Client: A tyrosine on one helix of my target, the bacterial response regulator Rcp1, nestles against phenylalanine and lysine side chains of my starting minibinder. I want to understand the site around it.

Target: MTESINILIVDDDEVDAELMRRTLSKSEINPRLFFAYDGVHALEILRGTGGEPKLERPYLILLDLKMPRMNGIEFLEELRNDPELRRSVVFVITTSRDDQDRLAAYDRNIAGYVVKSSVGERSLDLTRLLEYYRNLVELP

Starting binder: MKKADKEFLKYVEKRIKYHSKYITKTFARNVRKMARGIIKEVDLSDPEVLKEMNFLIKSILKSPSYLYKLEKAEQ

Folding the sequences together gives this model.
Amino acid sequence: MTESINILIVDDDEVDAELMRRTLSKSEINPRLFFAYDGVHALEILRGTGGEPKLERPYLILLDLKMPRMNGIEFLEELRNDPELRRSVVFVITTSRDDQDRLAAYDRNIAGYVVKSSVGERSLDLTRLLEYYRNLVELP
Amino acid sequence: MKKADKEFLKYVEKRIKYHSKYITKTFARNVRKMARGIIKEVDLSDPEVLKEMNFLIKSILKSPSYLYKLEKAEQ
């Protein structure tokens, strides 16, 4: 049985967000897409605060690290310290190849780290990754 | 099979063994299947690409361990 999942895309770059929307719309996963422009906005969606309807489980988060106000590492910290949100599955999709960023994200229990600039034939694309991951685990 | 492919598969098996307490036989089999798919679709001869794929595997295998530990702490 194919199950619909909610995907929260957290990225302040409108061009990148639209590219992910188009990419994921073609996938066999058939996700429902939700968008946040920074970490604060993402938390409002996850908590159902700030006038946002609460995002229902099951969901997956696609997270950019480089954002104003609340960056991706700060968001991860908040997420893991929240008893209601700490089980959330997060894939980092970012321009950063910085080893410090990789370590910081890894220490905050991400499920994957993909570099945005690895486009085309050099790297595994986002749709393929999520298809592999969906077959590996059920989302909490 | 290329040298880089062999290195990648060796790393994958190392990570599976390291996390063996926290993952199921089915999960491990599916990670191996994913790794074989990566070899077919991705050119691992570029060291930066190999580093990225190794880190992806490392992260994927840590997530079940984290969730297991959370379940235990709640008991």
């Amino acid at each position: 049985m194919t199950e619909s999942i909610n995907i929260l895309i957290v990225d302040d770059d409108e061009v990148d967000a639209e590219l992910m929307r188009r990419t994921l719309s073609k996938s066999e996963i058939n996700p429902r897409l939700f968008f946040a422009y920074d970490g604060v906005h993402a938390l409002e969606i996850l908590r159902g605060t700030g006038g946002e309807p609460k995002l229902e489980r099951p969901y997956l988060i696609l997270l950019d690290l480089k954002m104003p106000r609340m960056n991706g590492i700060e968001f991860l910290e908040e997420l893991r310290n929240d008893p209601e949100l700490r089980r959330s599955v997060v894939f980092v999709i970012t321009t950063s190849r910085d080893d410090q960023d990789r370590l910081a994200a890894y220490d905050r229990n991400i499920a994957g780290y993909v570099v945005k600039s690895s486009v085309g034939e050099r790297s595994l694309d986002l749709t393929r990754l999520l298809e592999y991951y969906r077959n590996l685990v059920e989302l909490p | 099979m290329k040298k880089a492919d062999k290195e990648f598969l060796k790393y994958v098996e190392k990570r599976i063994k390291y996390h063996s307490k926290y993952i199921t036989k089915t999960f491990a089999r599916n990670v191996r299947k994913m790794a074989r798919g990566i070899i077919k679709e991705v050119d691992l001869s570029d060291p930066e690409v190999l580093k990225e794929m190794n880190f992806l595997i490392k992260s994927i295998l840590k997530s079940p361990s984290y969730l297991y530990k959370l379940e235990k702490a709640e008991q």

Consultant: Every structure and outcome here is computed, with no measured affinity behind it. Each trial makes swaps in the baseline, the best binder so far, and they carry forward only if the prediction improves.

Client: Is Met53Leu + Tyr66Glu likely to strengthen binding?

Consultant: No, it is predicted to weaken it greatly. On binder helix 3, Met53 rests on target Leu124, while Tyr66 lies against target Arg80, Arg86 and Asn109 and hydrogen-bonds to the Arg86 backbone. The variant has no reliable placement. Glutamate's charge may be a poor substitute for the ring, but either swap could be responsible.

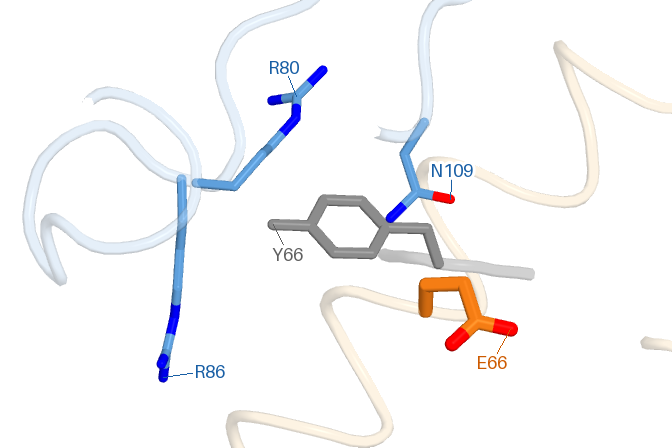
Tyr66Glu beside target Arg80, Arg86 and Asn109, with the old side chain gray, the new one orange and target residues blue. In every panel, a dashed line is a polar contact in that particular model; a bond that most other predictions lack is treated as absent in the text.

Client: Does the Val42Phe + Glu52Tyr + Lys58Glu variant bind more tightly than the baseline?

Consultant: No, predicted binding is weaker. Binder Glu52 gives up a salt bridge to target Arg97 and a hydrogen bond to Ser118, and its replacement reaches the backbone of target Asp125 and Leu126. Loop position 42 moves from target Ser123 and Leu124 to Arg128, and position 58 leaves target Tyr106. The whole binder shifts, blurring each swap's effect.

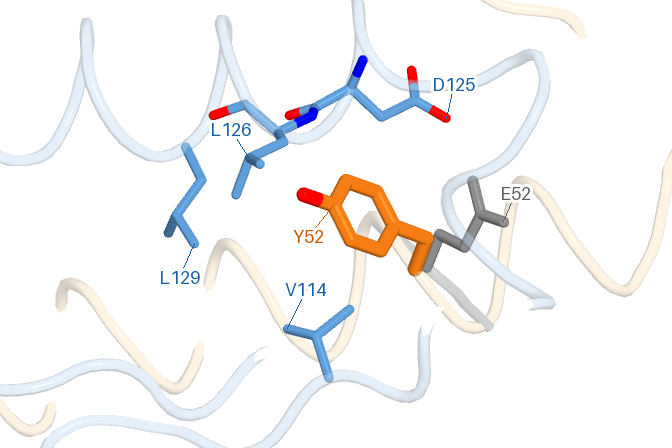
Glu52Tyr with target Val114, Asp125, Leu126 and Leu129, the old binder laid onto the new pose.

Client: What is your best estimate: does Glu48Pro + Leu67Val strengthen, weaken or preserve binding?

Consultant: Weakens it sharply, by this estimate. Position 48 loses its salt bridge to target Arg102, and the shorter valine hardly reaches target Arg87, where leucine sits snugly. Binder Ser59 and Ser63 also lose contacts, so proline may be disturbing how helix 3 lies.

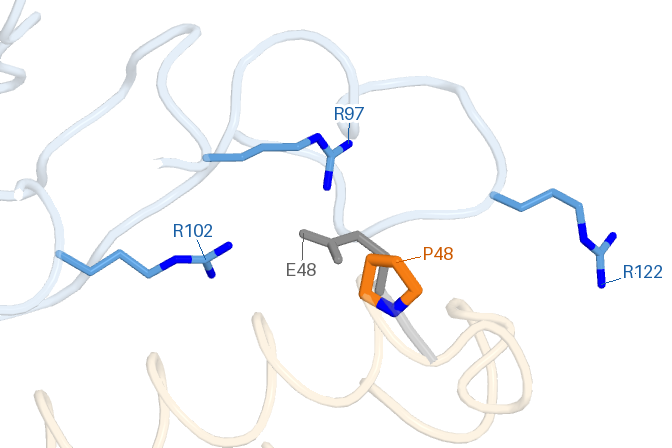
Glu48Pro with target Arg97, Arg102 and Arg122.

Client: Is Met34Phe + Glu41Gln + Ile60Leu a gain-of-affinity change?

Consultant: Yes, predicted affinity improves, and this becomes the baseline. Binder Phe34 keeps methionine's contact with target Tyr132 and adds Leu124 and Leu129. Where isoleucine only grazes the surface, Leu60 settles against target Phe91, Leu129 and Tyr133, with a backbone hydrogen bond to Ala111. Position 41 trades its salt bridge with target Arg128 for a hydrogen bond to the Asp125 backbone. Fuller hydrophobic packing plausibly drives the gain, though no swap is isolated.

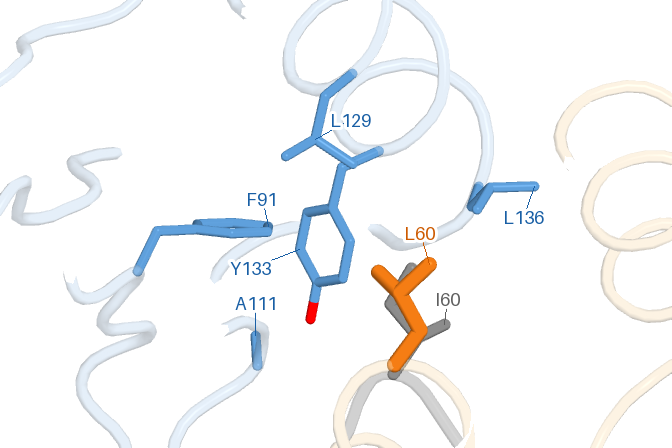
Ile60Leu with target Phe91, Ala111, Leu129, Tyr133 and Leu136.

Client: Is Val42Tyr + Phe55Glu likely to strengthen binding?

Consultant: No, the prediction is far weaker binding. In the baseline, Val42 touches target Ser123, and Phe55 lies against target Arg102, Tyr106 and Tyr113. The variant cannot be placed with confidence. Putting a charge between those tyrosines seems costly, although the loop swap may contribute.

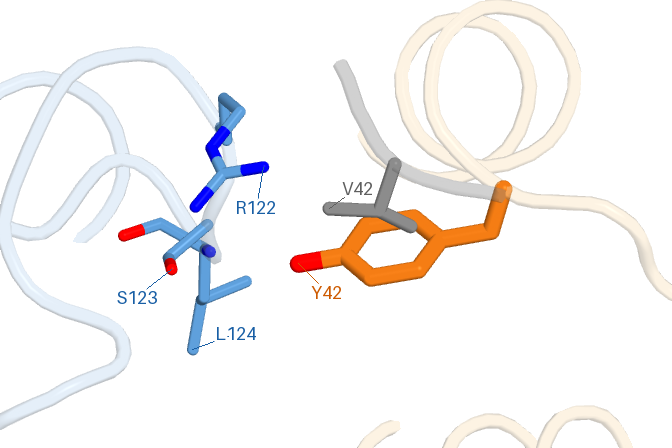
Val42Tyr with target Arg122, Ser123 and Leu124.

Client: Does Thr26Arg + Ser63His bind the target more tightly than the baseline?

Consultant: No, modelled binding is much weaker. Binder Thr26 has no lasting contact, while Ser63 touches target Ala111 and hydrogen-bonds to Tyr133. No trustworthy pose emerges for the variant, so the contacts cannot say which swap does the harm.

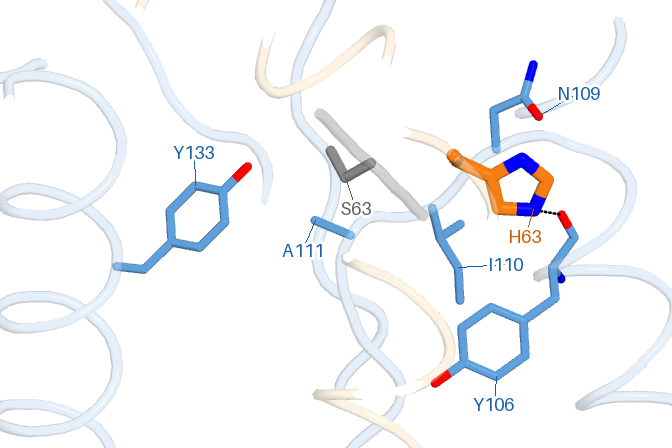
Ser63His with target Tyr106, Asn109, Ile110, Ala111 and Tyr133.

Client: Would you estimate that Glu52Gln + Lys58Arg strengthens, weakens or preserves binding?

Consultant: Weakens it greatly, by this estimate. Binder Gln52 still touches target Val115 but loses glutamate's salt bridges to Arg97 and Arg102 and its hydrogen bond to Ser118. Binder Arg58 rests on target Tyr106 as lysine does, which suggests the missing negative charge is the larger problem.

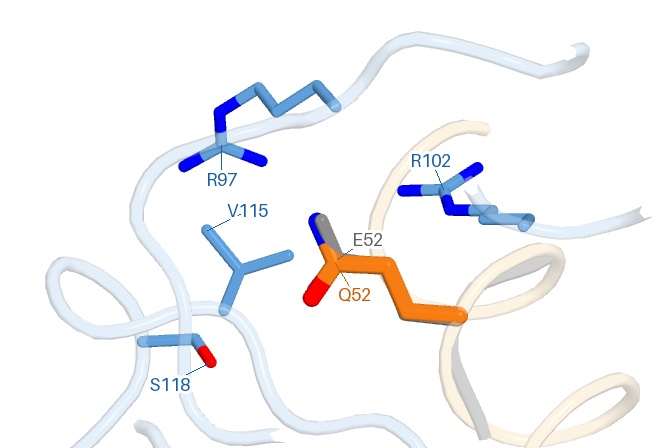
Glu52Gln with target Arg97, Arg102, Val115 and Ser118.

Client: Does Phe27Val + Ser59Leu + Tyr66Gln bring a gain in affinity?

Consultant: No, computed affinity falls steeply. Position 27 lets go of target Leu136 and Val137, and the binder adopts a different pose. Position 59 moves from skimming the target's Tyr106 region to its Ile29, and position 66 leaves the target's Arg80 region to hydrogen-bond with the Leu124 and Leu126 backbone. Lost aromatic rings, crowding at 59, or both could dislodge it.

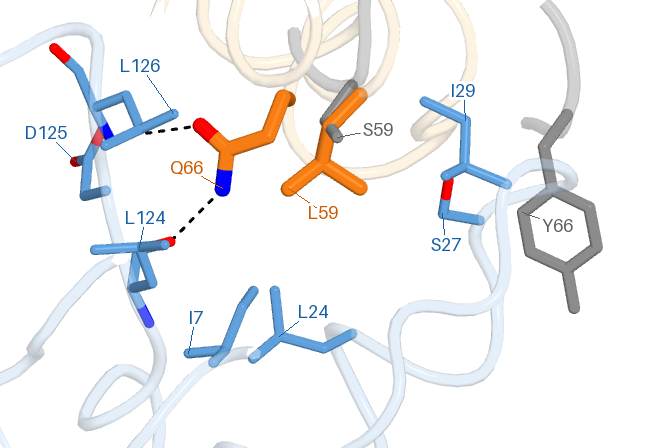
Tyr66Gln and Ser59Leu with target residues including Ile29, Leu124 and Leu126, the old binder laid onto the new pose.

Client: Is Phe55Val + Leu60Ile likely to strengthen binding?

Consultant: No, a large loss is predicted. Binder Val55 keeps none of the ring's contacts with target Arg102, Tyr106 and Tyr113. Binder Ile60 retains target Ala111 and Leu129 but loses Phe91 and Tyr133. Both replacements branch close to the backbone, which probably costs reach and suits a helix less well.

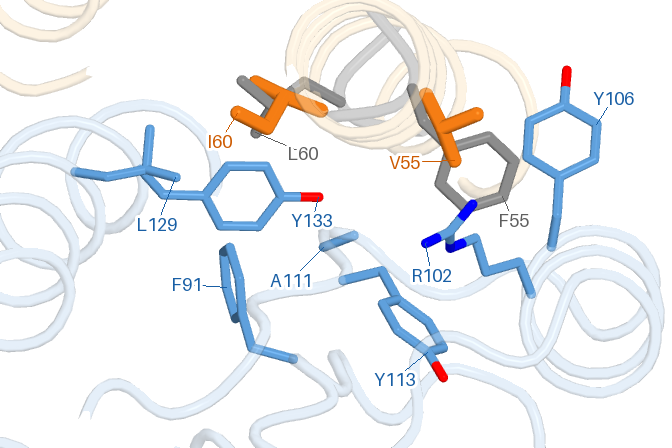
Leu60Ile and Phe55Val with target Phe91, Arg102, Tyr106, Ala111, Tyr113, Leu129 and Tyr133.

Client: Does Gly37Lys + Leu56Phe bind more tightly than the baseline?

Consultant: Yes, it is predicted to bind more tightly, and both swaps carry forward. Binder Leu56 rests only on target Gly112, whereas phenylalanine also reaches Phe91, Val114, Leu124 and Leu129. Lysine gives the previously idle position 37 a contact with target Tyr132, despite the like charge of nearby Arg128. The ring seems to fill spare hydrophobic space, but both swaps may help.

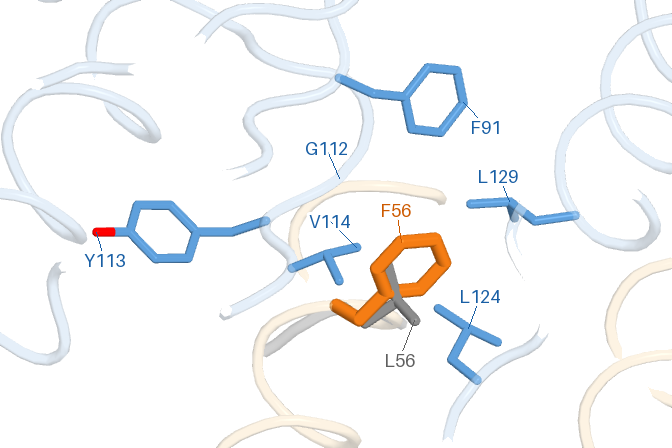
Leu56Phe with target Phe91, Gly112, Tyr113, Val114, Leu124 and Leu129.

Client: What is your estimate for Lys33Leu + Ser59Thr + Lys62Phe: stronger, weaker or preserved binding?

Consultant: Much weaker, by this estimate. Binder Phe62 touches target Tyr106 and Asn109 but cannot make lysine's hydrogen bonds to them. Binder Thr59 presses closer than serine to target Tyr106 and Ile110, and position 33, previously free, just brushes target Tyr132. Binder Glu48 also loses a salt bridge to target Arg97. The added packing apparently fails to repay the lost polar bonds.

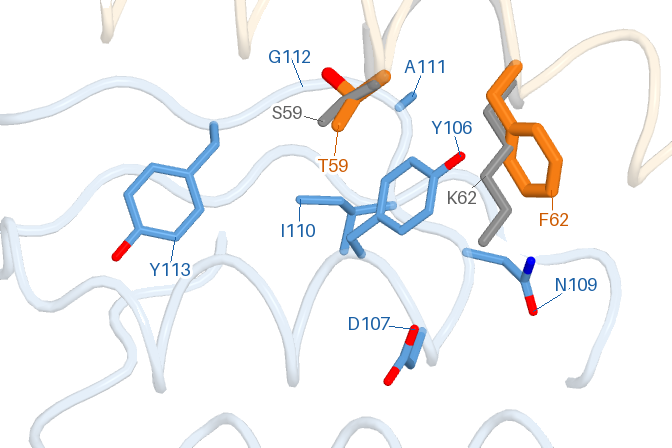
Ser59Thr and Lys62Phe with target residues including Tyr106, Asn109 and Ile110.

Client: Is Gln41Glu + Pro64Gln a gain-of-affinity change?

Consultant: Yes, modelled affinity improves, making this the baseline. Binder Gln41 by now makes only glancing contacts, while the restored glutamate forms a salt bridge with target Arg128 and a hydrogen bond to Tyr132. Binder Gln64 merely grazes target Val137, but removing proline may steady helix 3. Elsewhere, binder Leu60 gains target Leu136, while positions 48, 52 and 56 shed contacts. Either swap could explain the improvement.

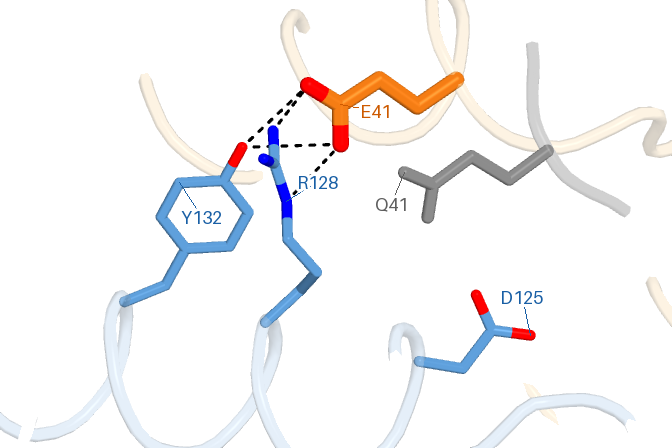
Gln41Glu with target Asp125, Arg128 and Tyr132.

Client: Is Ser45Asp + Val49Ile + Gln64Glu likely to strengthen binding?

Consultant: No, it is predicted to be neutral, so the baseline stays. Position 45 remains off the target, position 64 still skims target Val137, and position 49 loosens its contact with target Arg122. Neither new charge finds a partner.

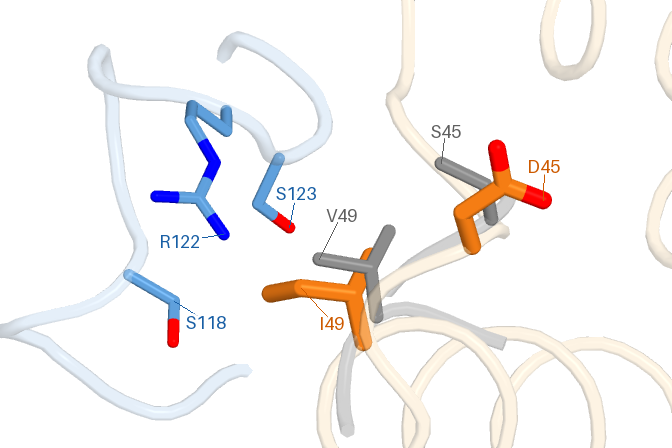
Val49Ile and Ser45Asp with target Ser118, Arg122 and Ser123.

Client: Does His19Phe + Ser63His bind more tightly than the baseline?

Consultant: No, predicted binding is essentially unchanged. Binder His63 keeps serine's contact with target Ala111 and adds Val89, Ile110 and a hydrogen bond to the Asn109 backbone. Position 19, on helix 1, gains only a faint touch on target Tyr106. Histidine is tolerated here, which casts suspicion on Thr26Arg in the earlier pairing, though that baseline differs.

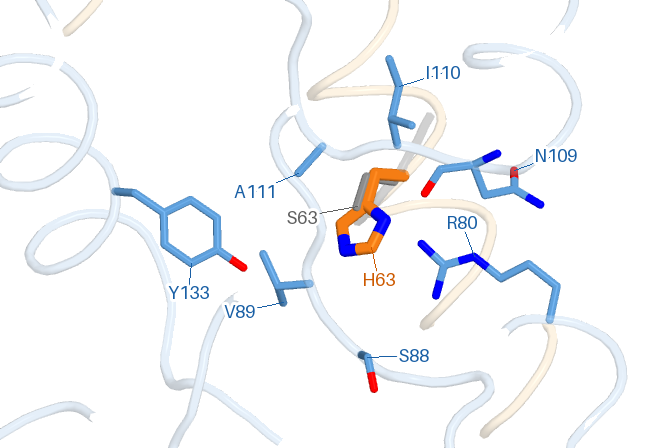
Ser63His with target residues including Val89, Asn109, Ile110 and Ala111.

Client: By your best estimate, does Glu52His + Ser63His strengthen, weaken or preserve binding?

Consultant: Weakens it, by this estimate. Position 52 exchanges its salt bridge to target Arg97 for a slight touch on Val115. Binder His63 again spreads over target Val89, Asn109, Ile110 and Ala111. Since it looks harmless in the previous trial, losing glutamate is the likelier cause.

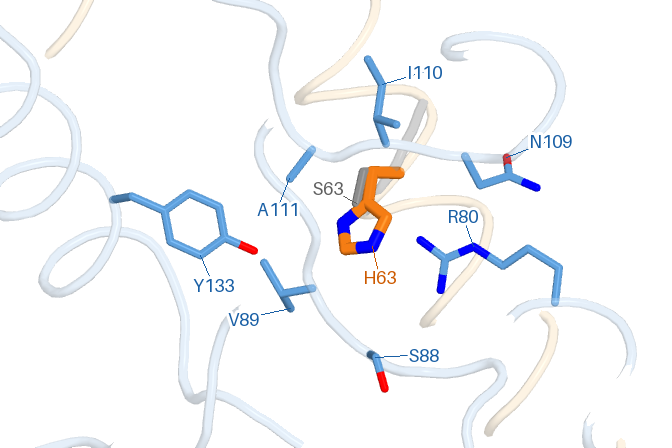
Ser63His with target Arg80, Ser88, Val89, Asn109, Ile110, Ala111 and Tyr133.

Client: Does Arg15Glu + His19Phe + Arg29Lys gain affinity?

Consultant: No, computed affinity is about the same. Binder positions 15 and 29 have no steady hold on the target before or after, and Phe19 only brushes target Tyr106. That is presumably why even a charge reversal matters little.

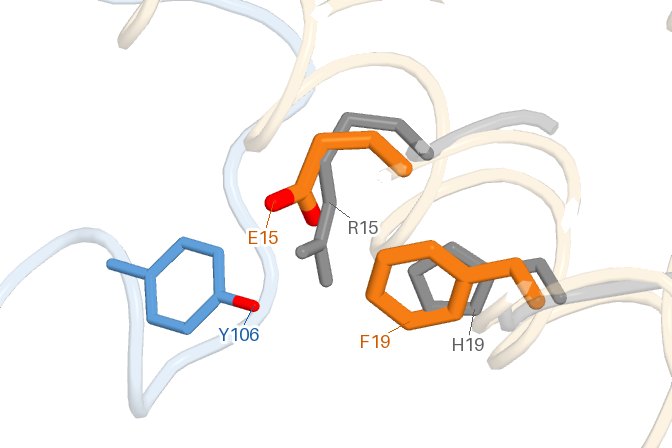
His19Phe and Arg15Glu with target Tyr106.

Client: Is Val49Leu + Lys51His + Ser59Gln likely to strengthen binding?

Consultant: No, it is expected to weaken it severely. Position 49 slips off target Arg122, position 51 loses its salt bridge to target Asp99, and Gln59 presses on target Tyr106. Binder Glu52, Phe55 and Phe56 also lose target Arg97, Tyr113 and Phe91 respectively, despite new contacts elsewhere. A larger residue at 59 may prop the helix away, though this trial cannot isolate that.

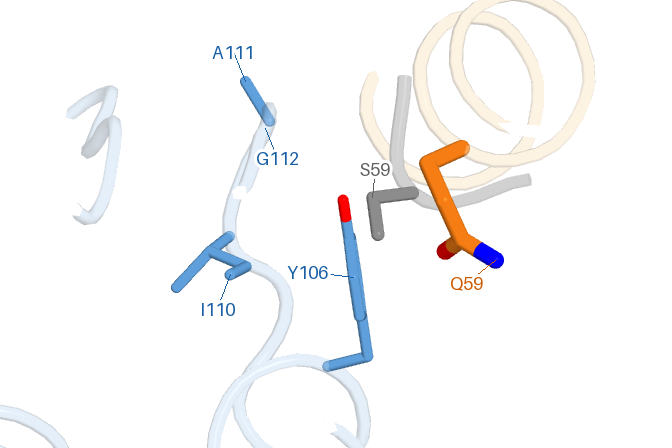
Ser59Gln with target Tyr106, Ile110, Ala111 and Gly112.

Client: Does Val49Ile + Ser63His bind more tightly than the baseline?

Consultant: No, modelled binding is essentially unchanged. Binder His63 adds target Val89, Asn109 and Ile110 to serine's contact, while Ile49 eases off target Arg122. Elsewhere, binder positions 42, 52 and 56 gain contacts as 37, 41 and 60 lose some, so the changes may cancel.

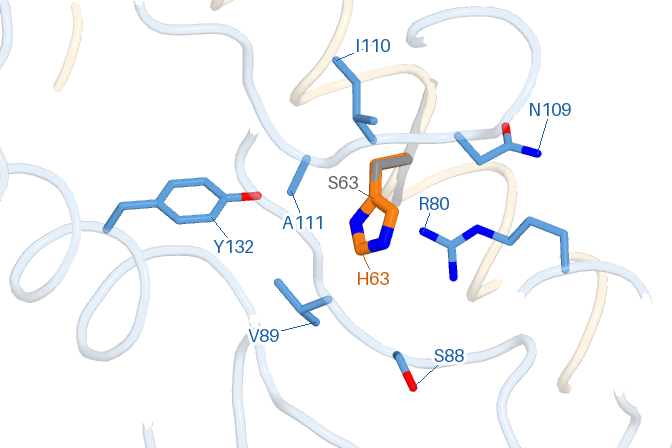
Ser63His with target residues including Val89, Asn109, Ile110, Ala111 and Tyr132.

Client: Which design comes out best overall?

Consultant: The one carrying Met34Phe + Gly37Lys + Leu56Phe + Ile60Leu + Pro64Gln, with position 41 back at its original glutamate. It is predicted to bind far better than the start, and its interface is modelled with confidence.

Final binder: MKKADKEFLKYVEKRIKYHSKYITKTFARNVRKFARKIIKEVDLSDPEVLKEMNFFIKSLLKSQSYLYKLEKAEQ

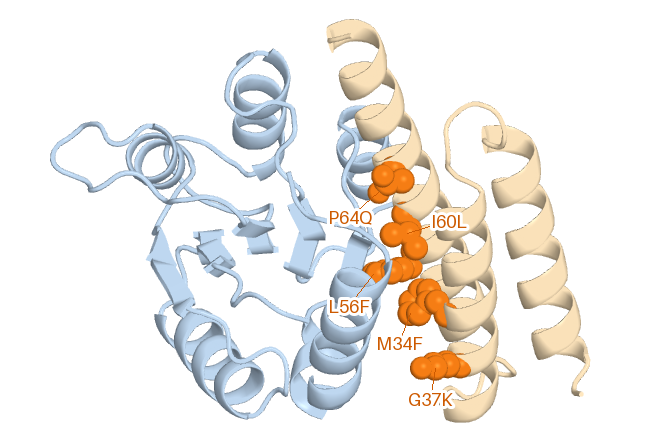
The whole final complex, with the target pale blue, the binder pale orange and side chains that differ from the start as orange spheres.

Client: So what does this target want from a binder?

Consultant: The predictions favor large hydrophobic side chains over the target patch formed by Phe91, Val114, Leu129, Tyr132, Tyr133 and Leu136. Binder Phe27, Phe34, Phe56 and Leu60 cover it. Beside that patch, target Tyr106 suits the ring of binder Phe55 and the long chains of Lys58 and Lys62, the latter also donating hydrogen bonds. Binder Tyr66 adds a ring against target Arg80, Arg86 and Asn109.

Around the edge, they favor complementary charges: binder Glu52 with target Arg97, binder Glu41 with target Arg128, and binder Lys51 with target Asp99. Every variant that replaces Glu52 fares worse.

They disfavor removing the rings at binder positions 27, 55 and 66, enlarging Ser59, stripping Lys62 of its hydrogen bonds, and placing proline in helix 3. Binder positions 15, 19, 29 and 45 tolerate the swaps tried, and histidine's extra contacts at 63 bring no predicted gain. Because the swaps come in groups, each of these preferences remains an inference.